# Side-chain changes in a minibinder against a Spo0A C-terminal domain

The surface covered by the binder is a largely helical patch in which exposed backbone and a nonpolar alanine and tryptophan lie alongside charged side chains. It belongs to the sporulation initiation factor Spo0A C-terminal domain-containing protein from Marvinbryantia. All structures and outcomes described here are computed, and none comes from an experiment.

Target sequence: MKDKIESLLYSVGAFEHYKGYSYFVQAVMLAAENPERLTDVCKQIYTPIAEANHTTLSNVNKDIRTLRDHFWNNGGKERIIEWTGCSAWEAQKPYPKEFIGIIVRVLENEKSQN

Starting binder: SNESEAERELRQQLRNYQNFFDLRVEGSDDAEAHRLFAQFKALFKAGDLEKALRVAEELVKYLAEEAKARQ

Modelled complex:
């Protein structure tokens, strides 16, 4: 699972030096285990990550948001449109929880094709 | 029955719009967005693909304008 998430991110560029990279990978793994967690990302995803990494929910949120911005601005927009087949994203940067949800769906689609 | 390639592509486009709306609208408290999304789903389920597409495009435009207004 982690290797597939990292492979998707590397298809856009190298992001592993961003603080939010590890948090985002953990967030996708938590959401993939239980998609219901996406209904309350602060309590169900960010708080457990913050606790495990001895940091704050605010820092986890900020660092994931920073990663999303870099991803979006460095070829990620085009990749999201390709992955989703939906040009609506072109004018609409995904919120952090939507970014997590998009990756989960890409992983699910690959799994059901096999 | 024989579904045309154009009809298959339109159905796929509408499914992709629904996925986008599931992410952007489902958790929102925006009553107008929910109204348009419900209208989209009803038209798509009924097989009225051209009207469903027009509602989807209207909803995307509405959401884009709301995002700007929240700046």
């Amino acid at each position: 699972m982690k290797d597939k998430i990292e492979s998707l991110l590397y298809s856009v560029g190298a992001f592993e030096h961003y603080k939010g990279y590890s948090y985002f990978v953990q967030a996708v793994m938590l959401a993939a285990e239980n998609p219901e967690r996406l209904t309350d990302v602060c309590k169900q995803i960010y708080t457990p990550i913050a606790e495990a990494n001895h940091t704050t929910l605010s820092n986890v949120n900020k660092d994931i948001r920073t990663l999303r911005d870099h991803f979006w601005n460095n070829g990620g927009k085009e990749r999201i449109i390709e992955w989703t087949g939906c040009s609506a994203w072109e004018a609409q940067k995904p919120y952090p929880k939507e970014f997590i949800g998009i990756i989960v769906r890409v992983l699910e689609n690959e799994k059901s094709q096999n | 029955s024989n579904e045309s390639e154009a009809e298959r592509e339109l159905r796929q486009q509408l499914r992709n719009y629904q996925n986008f709306f599931d992410l952007r609208v489902e958790g929102s408290d925006d009553a107008e967005a929910h109204r348009l999304f419900a209208q989209f789903k009803a038209l798509f389920k009924a097989g009225d693909l051209e009207k469903a597409l027009r509602v989807a495009e209207e909803l995307v435009k509405y959401l884009a304008e709301e995002a700007k207004a929240r700046q």

The binder has 71 residues, so every higher residue number below belongs to the target. In binder helix 1, Asn16 hydrogen-bonds to the Gly85 backbone and Asn19 to Arg105, while Tyr17, Phe20 and Leu23 together cover Cys86, Ala88 and Trp89. Arg24 forms a salt bridge with Glu98, and Val60 in helix 3 rests on Ala88.

Each candidate is made from, and compared with, the best design so far, called the reference. The starting binder is the first reference.

## 1. Candidate N16D

N16D is predicted to be deleterious and is not kept. Asp16 still lies against target Gly85 but loses the hydrogen bond to its backbone. Aspartate has the shape of asparagine without its hydrogen-bond donor, which may account for the loss.

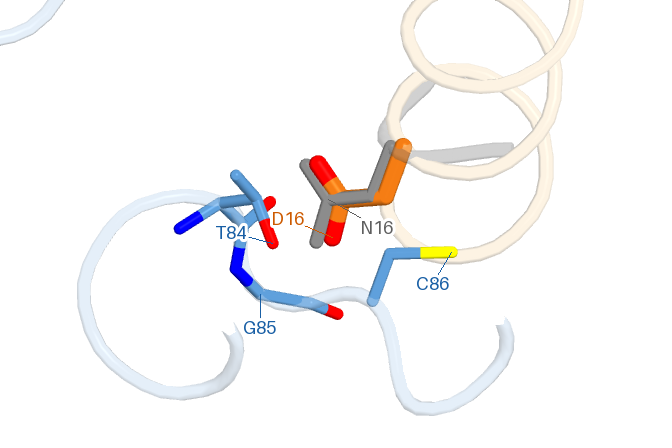
N16D, with the old side chain in gray, the new one in orange and target Thr84, Gly85 and Cys86 in blue. Dashes in these pictures mark polar contacts in a single prediction; the text goes by what most predictions agree on, which may be fewer bonds.

## 2. Candidate N16L, N19D, V60I, L63F

With N16L, N19D, V60I and L63F, predicted binding is greatly reduced. The binder can no longer be placed reliably. Leucine cannot reproduce the Asn16 hydrogen bond to target Gly85, and the helix 3 changes add bulk near Ala88 and Gln92, but no single cause is isolated.

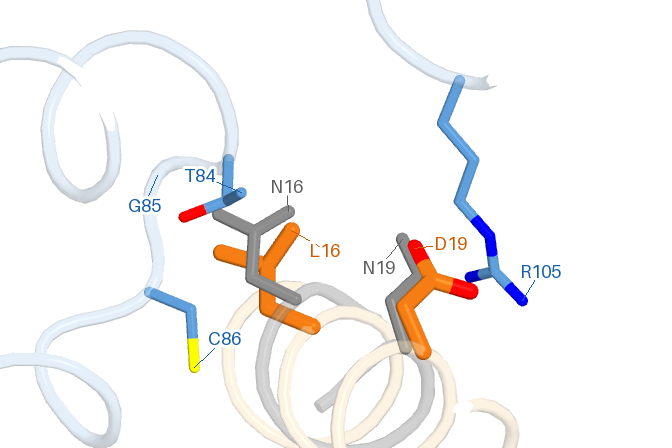
N16L and N19D with target Thr84, Gly85, Cys86 and Arg105.

## 3. Candidate A6S

A6S is predicted to be neutral, and the reference stands. Neither alanine nor serine makes a lasting target contact from this early part of helix 1.

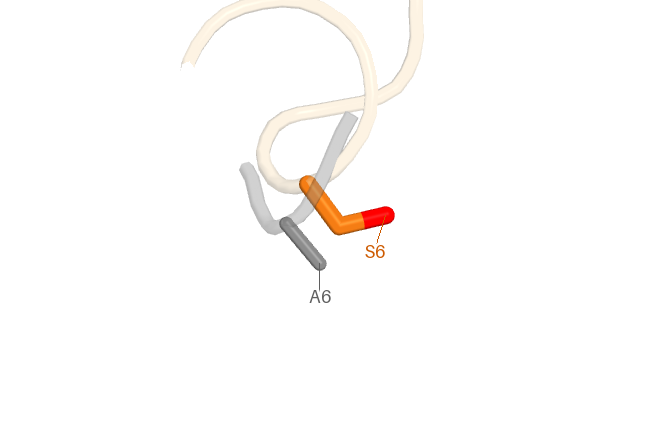
A6S, with no target residue near enough to draw.

## 4. Candidate N16M, L23M, R24F

The combination of N16M, L23M and R24F underperforms severely in silico. Its placement is uncertain. In the reference, Arg24 pairs with target Glu98, lies against Tyr95 and hydrogen-bonds to Gln92 and the Lys93 backbone. Phenylalanine cannot supply those polar interactions, although the methionines may also disturb contacts with Gly85 and Trp89.

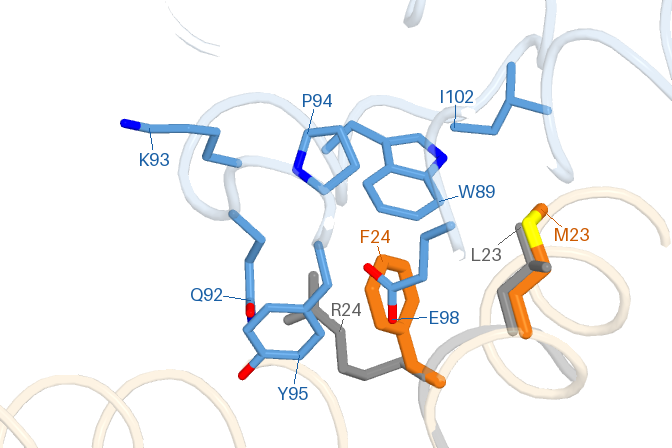
R24F and L23M, laid onto the reference pose, with target Trp89, Gln92, Tyr95 and Glu98.

## 5. Candidate F20I

F20I alone gives a large predicted loss. Phe20, in helix 1, covers target Cys86, Ala88 and Trp89, and with isoleucine no dependable binding mode emerges. Hydrophobicity thus appears insufficient: a shorter, branched side chain probably cannot span this patch as the flat ring does.

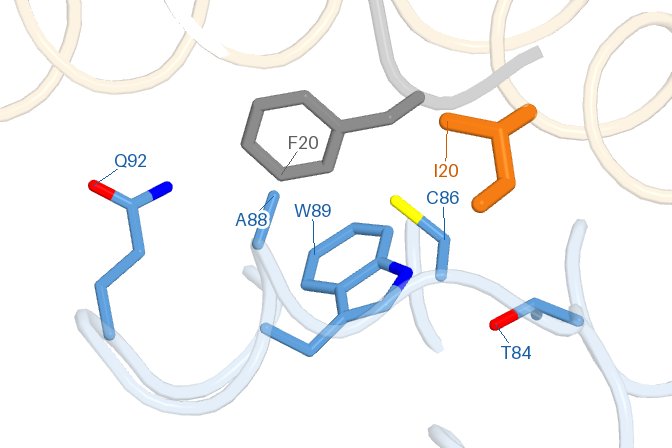
F20I with target Cys86, Ala88, Trp89 and Gln92.

## 6. Candidate N16E

N16E is predicted to be beneficial and enters the reference. Glu16 leaves target Gly85 to lie against Thr84 and Arg105, forming a salt bridge with the latter. One more methylene than aspartate plausibly gives the acid the necessary reach.

The surrounding interface rearranges. Binder Gln13 takes over the hydrogen bond to the Gly85 backbone, and Tyr17 gains one to the Ser87 backbone. In exchange, Asn19 loses its bond to Arg105, Phe20 its contact with Cys86, and Leu23 its contact with Trp89.

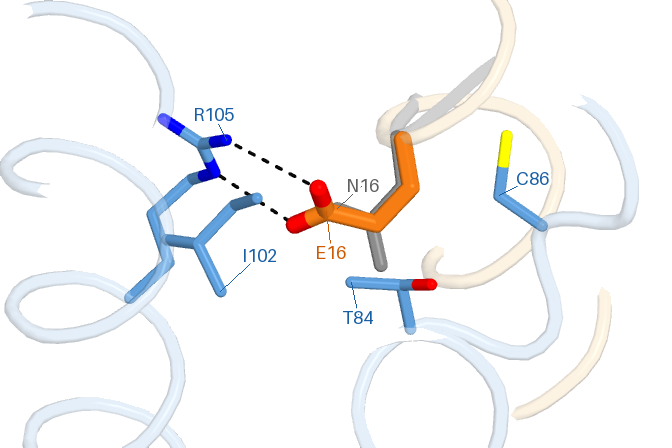
N16E, with the old binder laid onto the new pose, beside target Thr84, Cys86, Ile102 and Arg105.

## 7. Candidate Q12L, E16I, L23Q

After Q12L, E16I and L23Q, the modelled interaction gets much weaker. The complex is poorly defined. Isoleucine cannot maintain the salt bridge to target Arg105, a likely contributor, but Leu23, which lay against Lys97 and Glu98, changes too, as does Gln12, which only grazed Asn109.

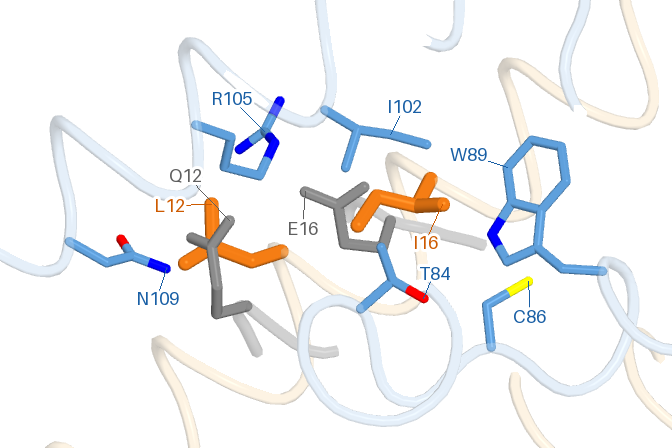
E16I and Q12L with target Thr84, Arg105 and Asn109.

## 8. Candidate E16Q

E16Q is predicted to be strongly deleterious. The binder has no well-defined position, even though glutamine nearly matches glutamate in size. Taken with the Asp16 result, this suggests that pairing with target Arg105 depends on both negative charge and length.

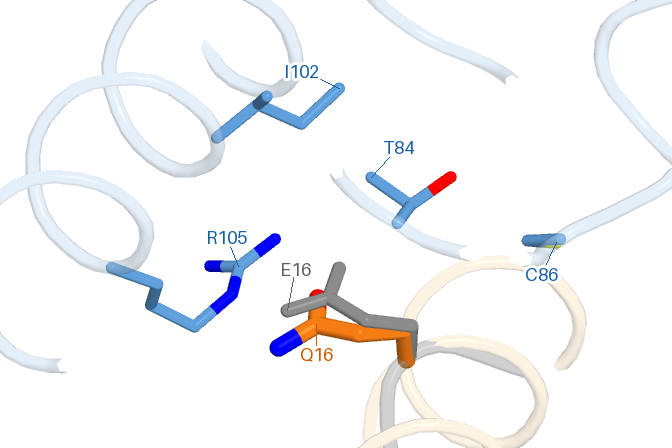
E16Q, laid onto the reference pose, with target Thr84, Cys86, Ile102 and Arg105.

## 9. Candidate Q13L

Q13L sharply reduces predicted binding. Leu13, in helix 1, touches target Gly85 and Cys86 but cannot make the hydrogen bond from Gln13 to the Gly85 backbone. Covering a polar backbone group without giving it a partner is probably costly.

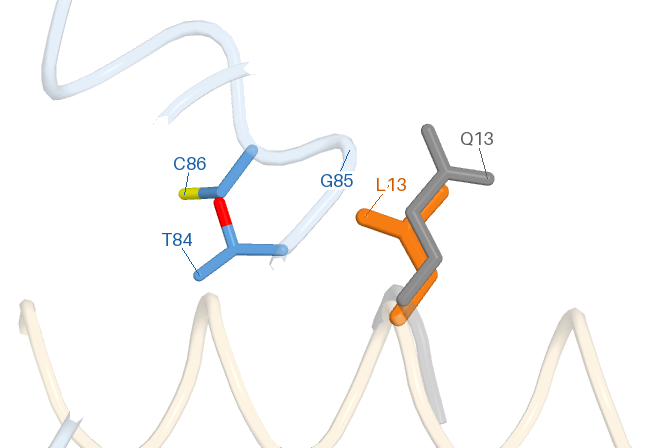
Q13L with target Thr84, Gly85 and Cys86.

## 10. Candidate H34Q, Q39E, V60T, A69R

H34Q, Q39E, V60T and A69R leave predicted binding essentially unchanged and are not adopted. Thr60 rests on target Ala88 as the similarly shaped valine does. Positions 34 and 39 in helix 2 and 69 in helix 3 have no persistent target contact before or after.

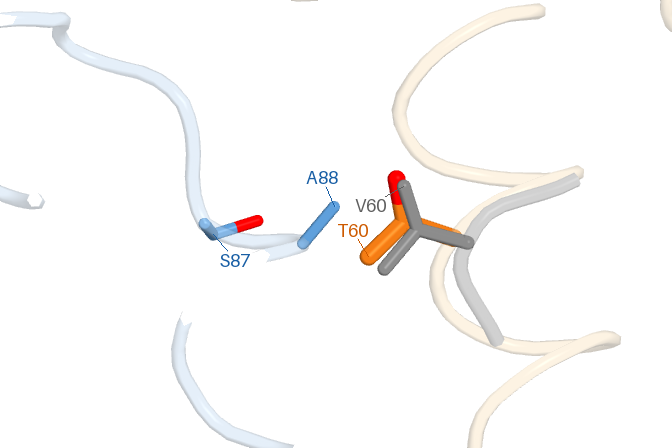
V60T with target Ser87 and Ala88.

## 11. Candidate E16L, F20T, L23R, A64E

Together, E16L, F20T, L23R and A64E produce a large predicted loss. No trustworthy arrangement is found. Both the acid facing target Arg105 and the ring over Ala88 and Trp89 are removed. Each loss was damaging alone, so little can be inferred about Arg23 or Glu64.

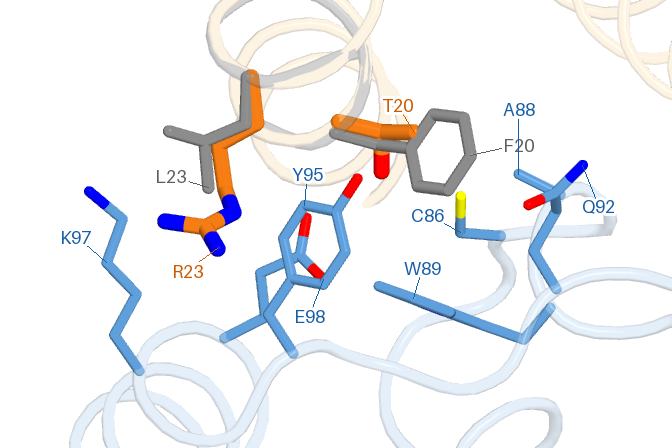
F20T and L23R, laid onto the reference pose, with target Ala88, Trp89, Lys97 and Glu98.

## 12. Candidate L23R, V60T, A64V, E66R

The candidate bearing L23R, V60T, A64V and E66R outperforms the reference in silico, and all four changes are carried forward. Arg23 adds a salt bridge to target Glu98, where leucine offered only packing, although it sits near the similarly charged Lys97.

In helix 3, the larger Val64 reaches target Glu90 and Ala91, Thr60 touches Ser87 as well as Ala88, and Arg66 stays off the interface. Binder Tyr17 gains contact with Ala88, and Arg24 replaces Phe20 against Gln92. The new ion pair and broader packing are both plausible sources of the gain.

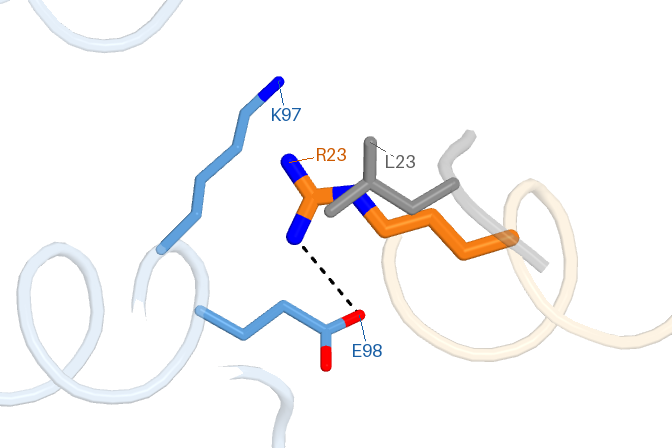
L23R with target Lys97 and Glu98.

## 13. Candidate E16P, N19S, F21Y, R24K

With E16P, N19S, F21Y and R24K, the modelled interaction gets weaker. Pro16 loses the salt bridge to target Arg105 and may distort helix 1, where Gln13 releases Gly85. Lys24 keeps the pairing with Glu98 but not the hydrogen bonds to Gln92 and Lys93. Positions 19 and 21 remain marginal. New packing of Phe20 on Cys86, and of Arg23 and Lys24 on Trp89, apparently does not compensate.

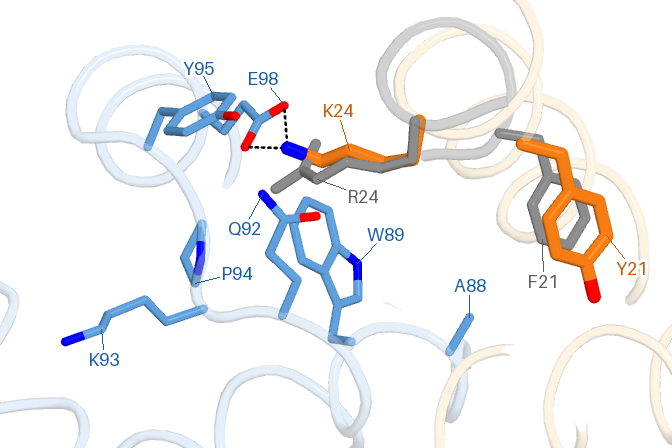
R24K and F21Y with target Ala88, Trp89, Gln92, Lys93 and Glu98.

## 14. Candidate K61E

K61E results in a predicted loss. Neither side chain engages the target steadily from this helix 3 position, and the only other difference is that binder Arg23 no longer sits close to target Lys97. The contacts do not explain this result.

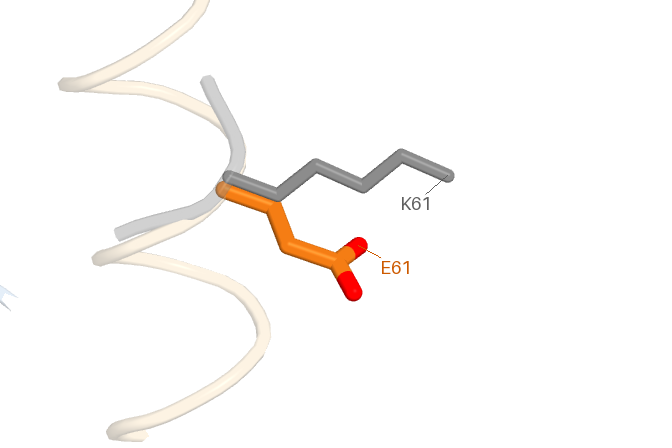
K61E, with no target residue within drawing range.

## 15. Candidate A31K, T60A, L63S

A31K, T60A and L63S improve predicted binding, and all three enter the reference. Ala60 keeps contact with target Ala88 while giving up Ser87, Ser63 skims Ala91 as leucine did, and Lys31 in helix 2 has no stable target partner. Binder Phe21 now settles on Ala88, while Arg24 loses its bond to the Lys93 backbone. Smaller helix 3 side chains may allow a closer fit, but the changes are not tested separately.

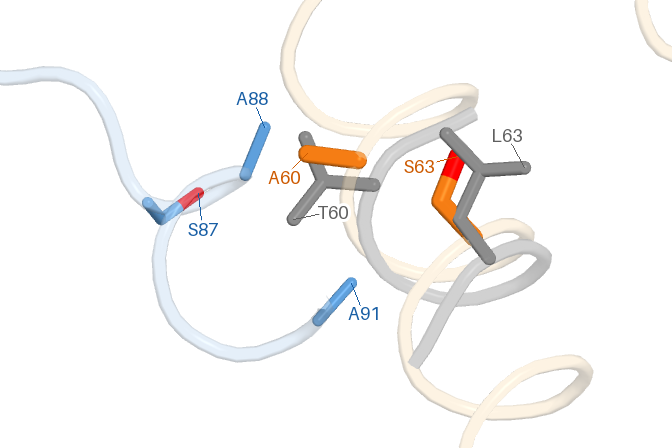
T60A and L63S with target Ser87, Ala88 and Ala91.

## 16. Candidate Q13N, N19H, F21A, R23K

The set Q13N, N19H, F21A and R23K is predicted to be highly deleterious. The binding geometry is unresolved. Asn13 may be too short to reach the target Gly85 backbone, and Ala21 lacks the ring that covered Ala88. Effects of His19 and Lys23, at positions near Glu98, cannot be excluded.

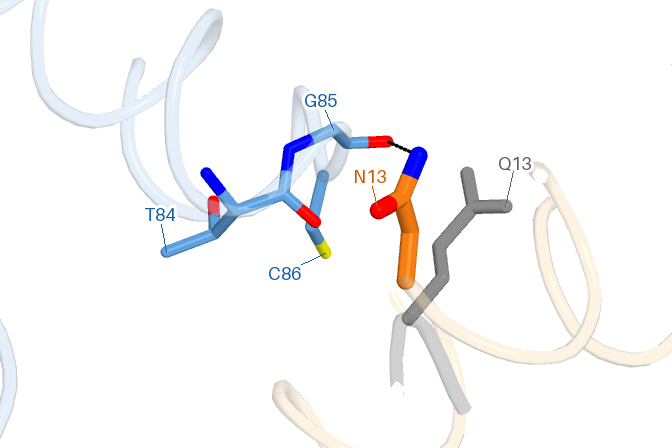
Q13N with target Thr84, Gly85 and Cys86.

## 17. Candidate E16Y, F21I, S63L

Combining E16Y, F21I and S63L makes the modelled interaction much weaker. Tyr16 lies against target Thr84 and Arg105 without a salt bridge, Ile21 loses Ala88, and Leu63 makes no lasting contact. Binder Tyr17 also loses its hydrogen bonds to Ser87 and its packing on Ala88, so the disruption extends beyond the changed positions.

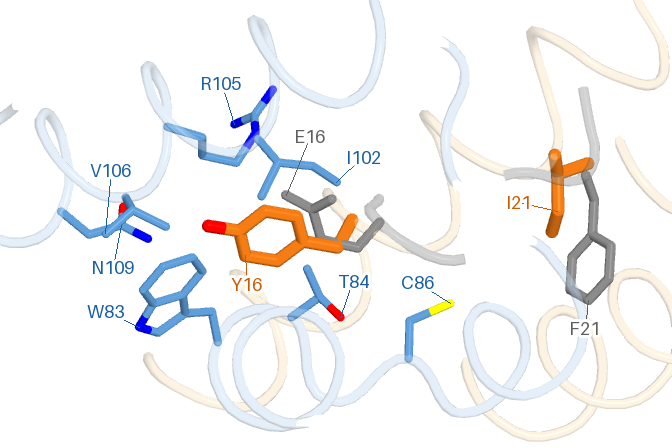
E16Y and F21I with target Thr84, Cys86, Ile102 and Arg105.

## 18. Candidate Y17R

Y17R underperforms by a wide margin in silico. Tyr17, in helix 1, lies over target Cys86 and Ala88 while hydrogen-bonding to the backbone and side chain of Ser87. With arginine, no reliable complex is obtained, perhaps because a flexible, charged chain cannot combine ring packing with a fixed hydrogen-bonding group.

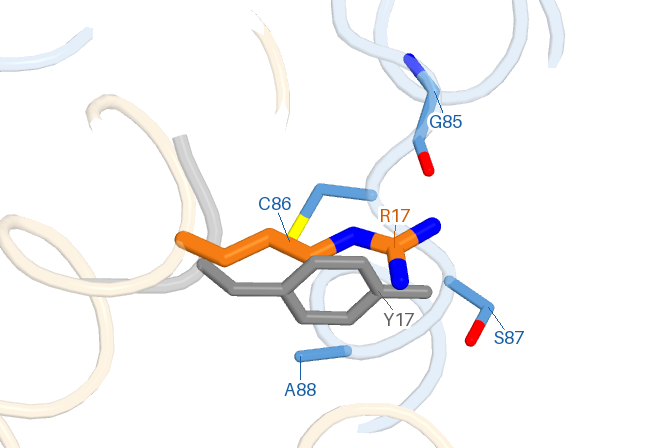
Y17R, laid onto the reference pose, with target Gly85, Cys86, Ser87 and Ala88.

## 19. Candidate E16Y, F20V, R24H, V64W

Predicted binding is greatly reduced by E16Y, F20V, R24H and V64W. Much packing persists: Tyr16 meets target Thr84, Cys86, Trp89 and Ile102, and Val20 and Trp64 keep their predecessors' partners, although binder Ala67 leaves Ala91. His24 still hydrogen-bonds to Gln92. However, the salt bridges from position 16 to Arg105 and from position 24 to Glu98 disappear, suggesting that packing does not replace them. Loss of the Phe20 ring may also contribute.

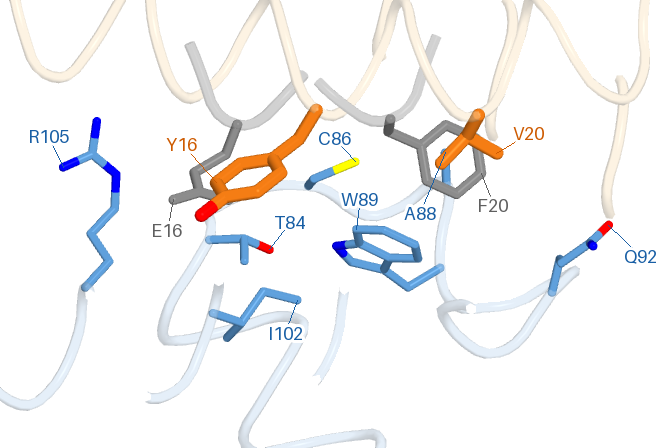
E16Y and F20V with target Thr84, Ala88, Trp89, Ile102 and Arg105.

## Final design and target preferences

Candidate 15 is the best design overall and shows a large predicted gain over the start. It carries N16E, L23R, A31K, V60A, L63S, A64V and E66R, and its interface is modelled with confidence.

Final binder: SNESEAERELRQQLREYQNFFDRRVEGSDDKEAHRLFAQFKALFKAGDLEKALRVAEELAKYSVERAKARQ

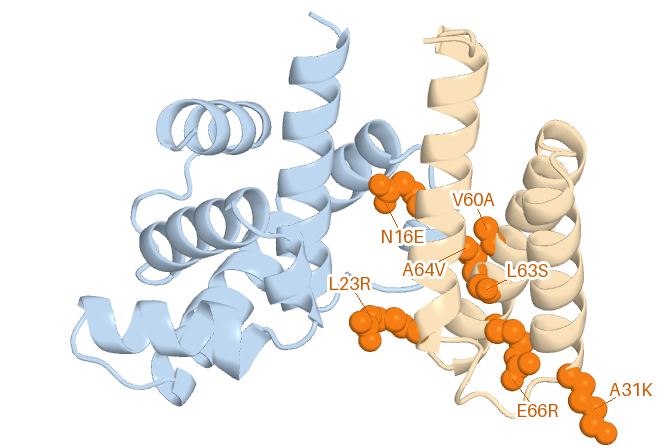
The final complex, with the target in pale blue, the binder in pale orange and side chains that differ from the start as orange spheres.

The predictions favor an interface carried by binder helix 1, with an aromatic center between charged anchors. Tyr17 and Phe20, joined by Phe21, cover the target from Cys86 to Trp89, and the tyrosine also hydrogen-bonds to Ser87. On one side, position 16 calls for an acid long enough to reach Arg105, and position 13 for a polar side chain such as glutamine to satisfy the Gly85 backbone. On the other, Arg24 engages both Glu98 and Gln92, although it is never changed alone.

Support for Arg23 near target Glu98, and for modest nonpolar helix 3 side chains (Ala60 against Ala88, Val64 against Glu90 and Ala91), likewise comes only from combined changes. The predictions disfavor a neutral or shorter replacement for Glu16, leucine at position 13, loss of the ring at position 17 or 20 and, for reasons unclear, glutamate at position 61. Across these candidates, exchanging a salt bridge or backbone hydrogen bond for hydrophobic bulk consistently accompanies weaker predicted binding.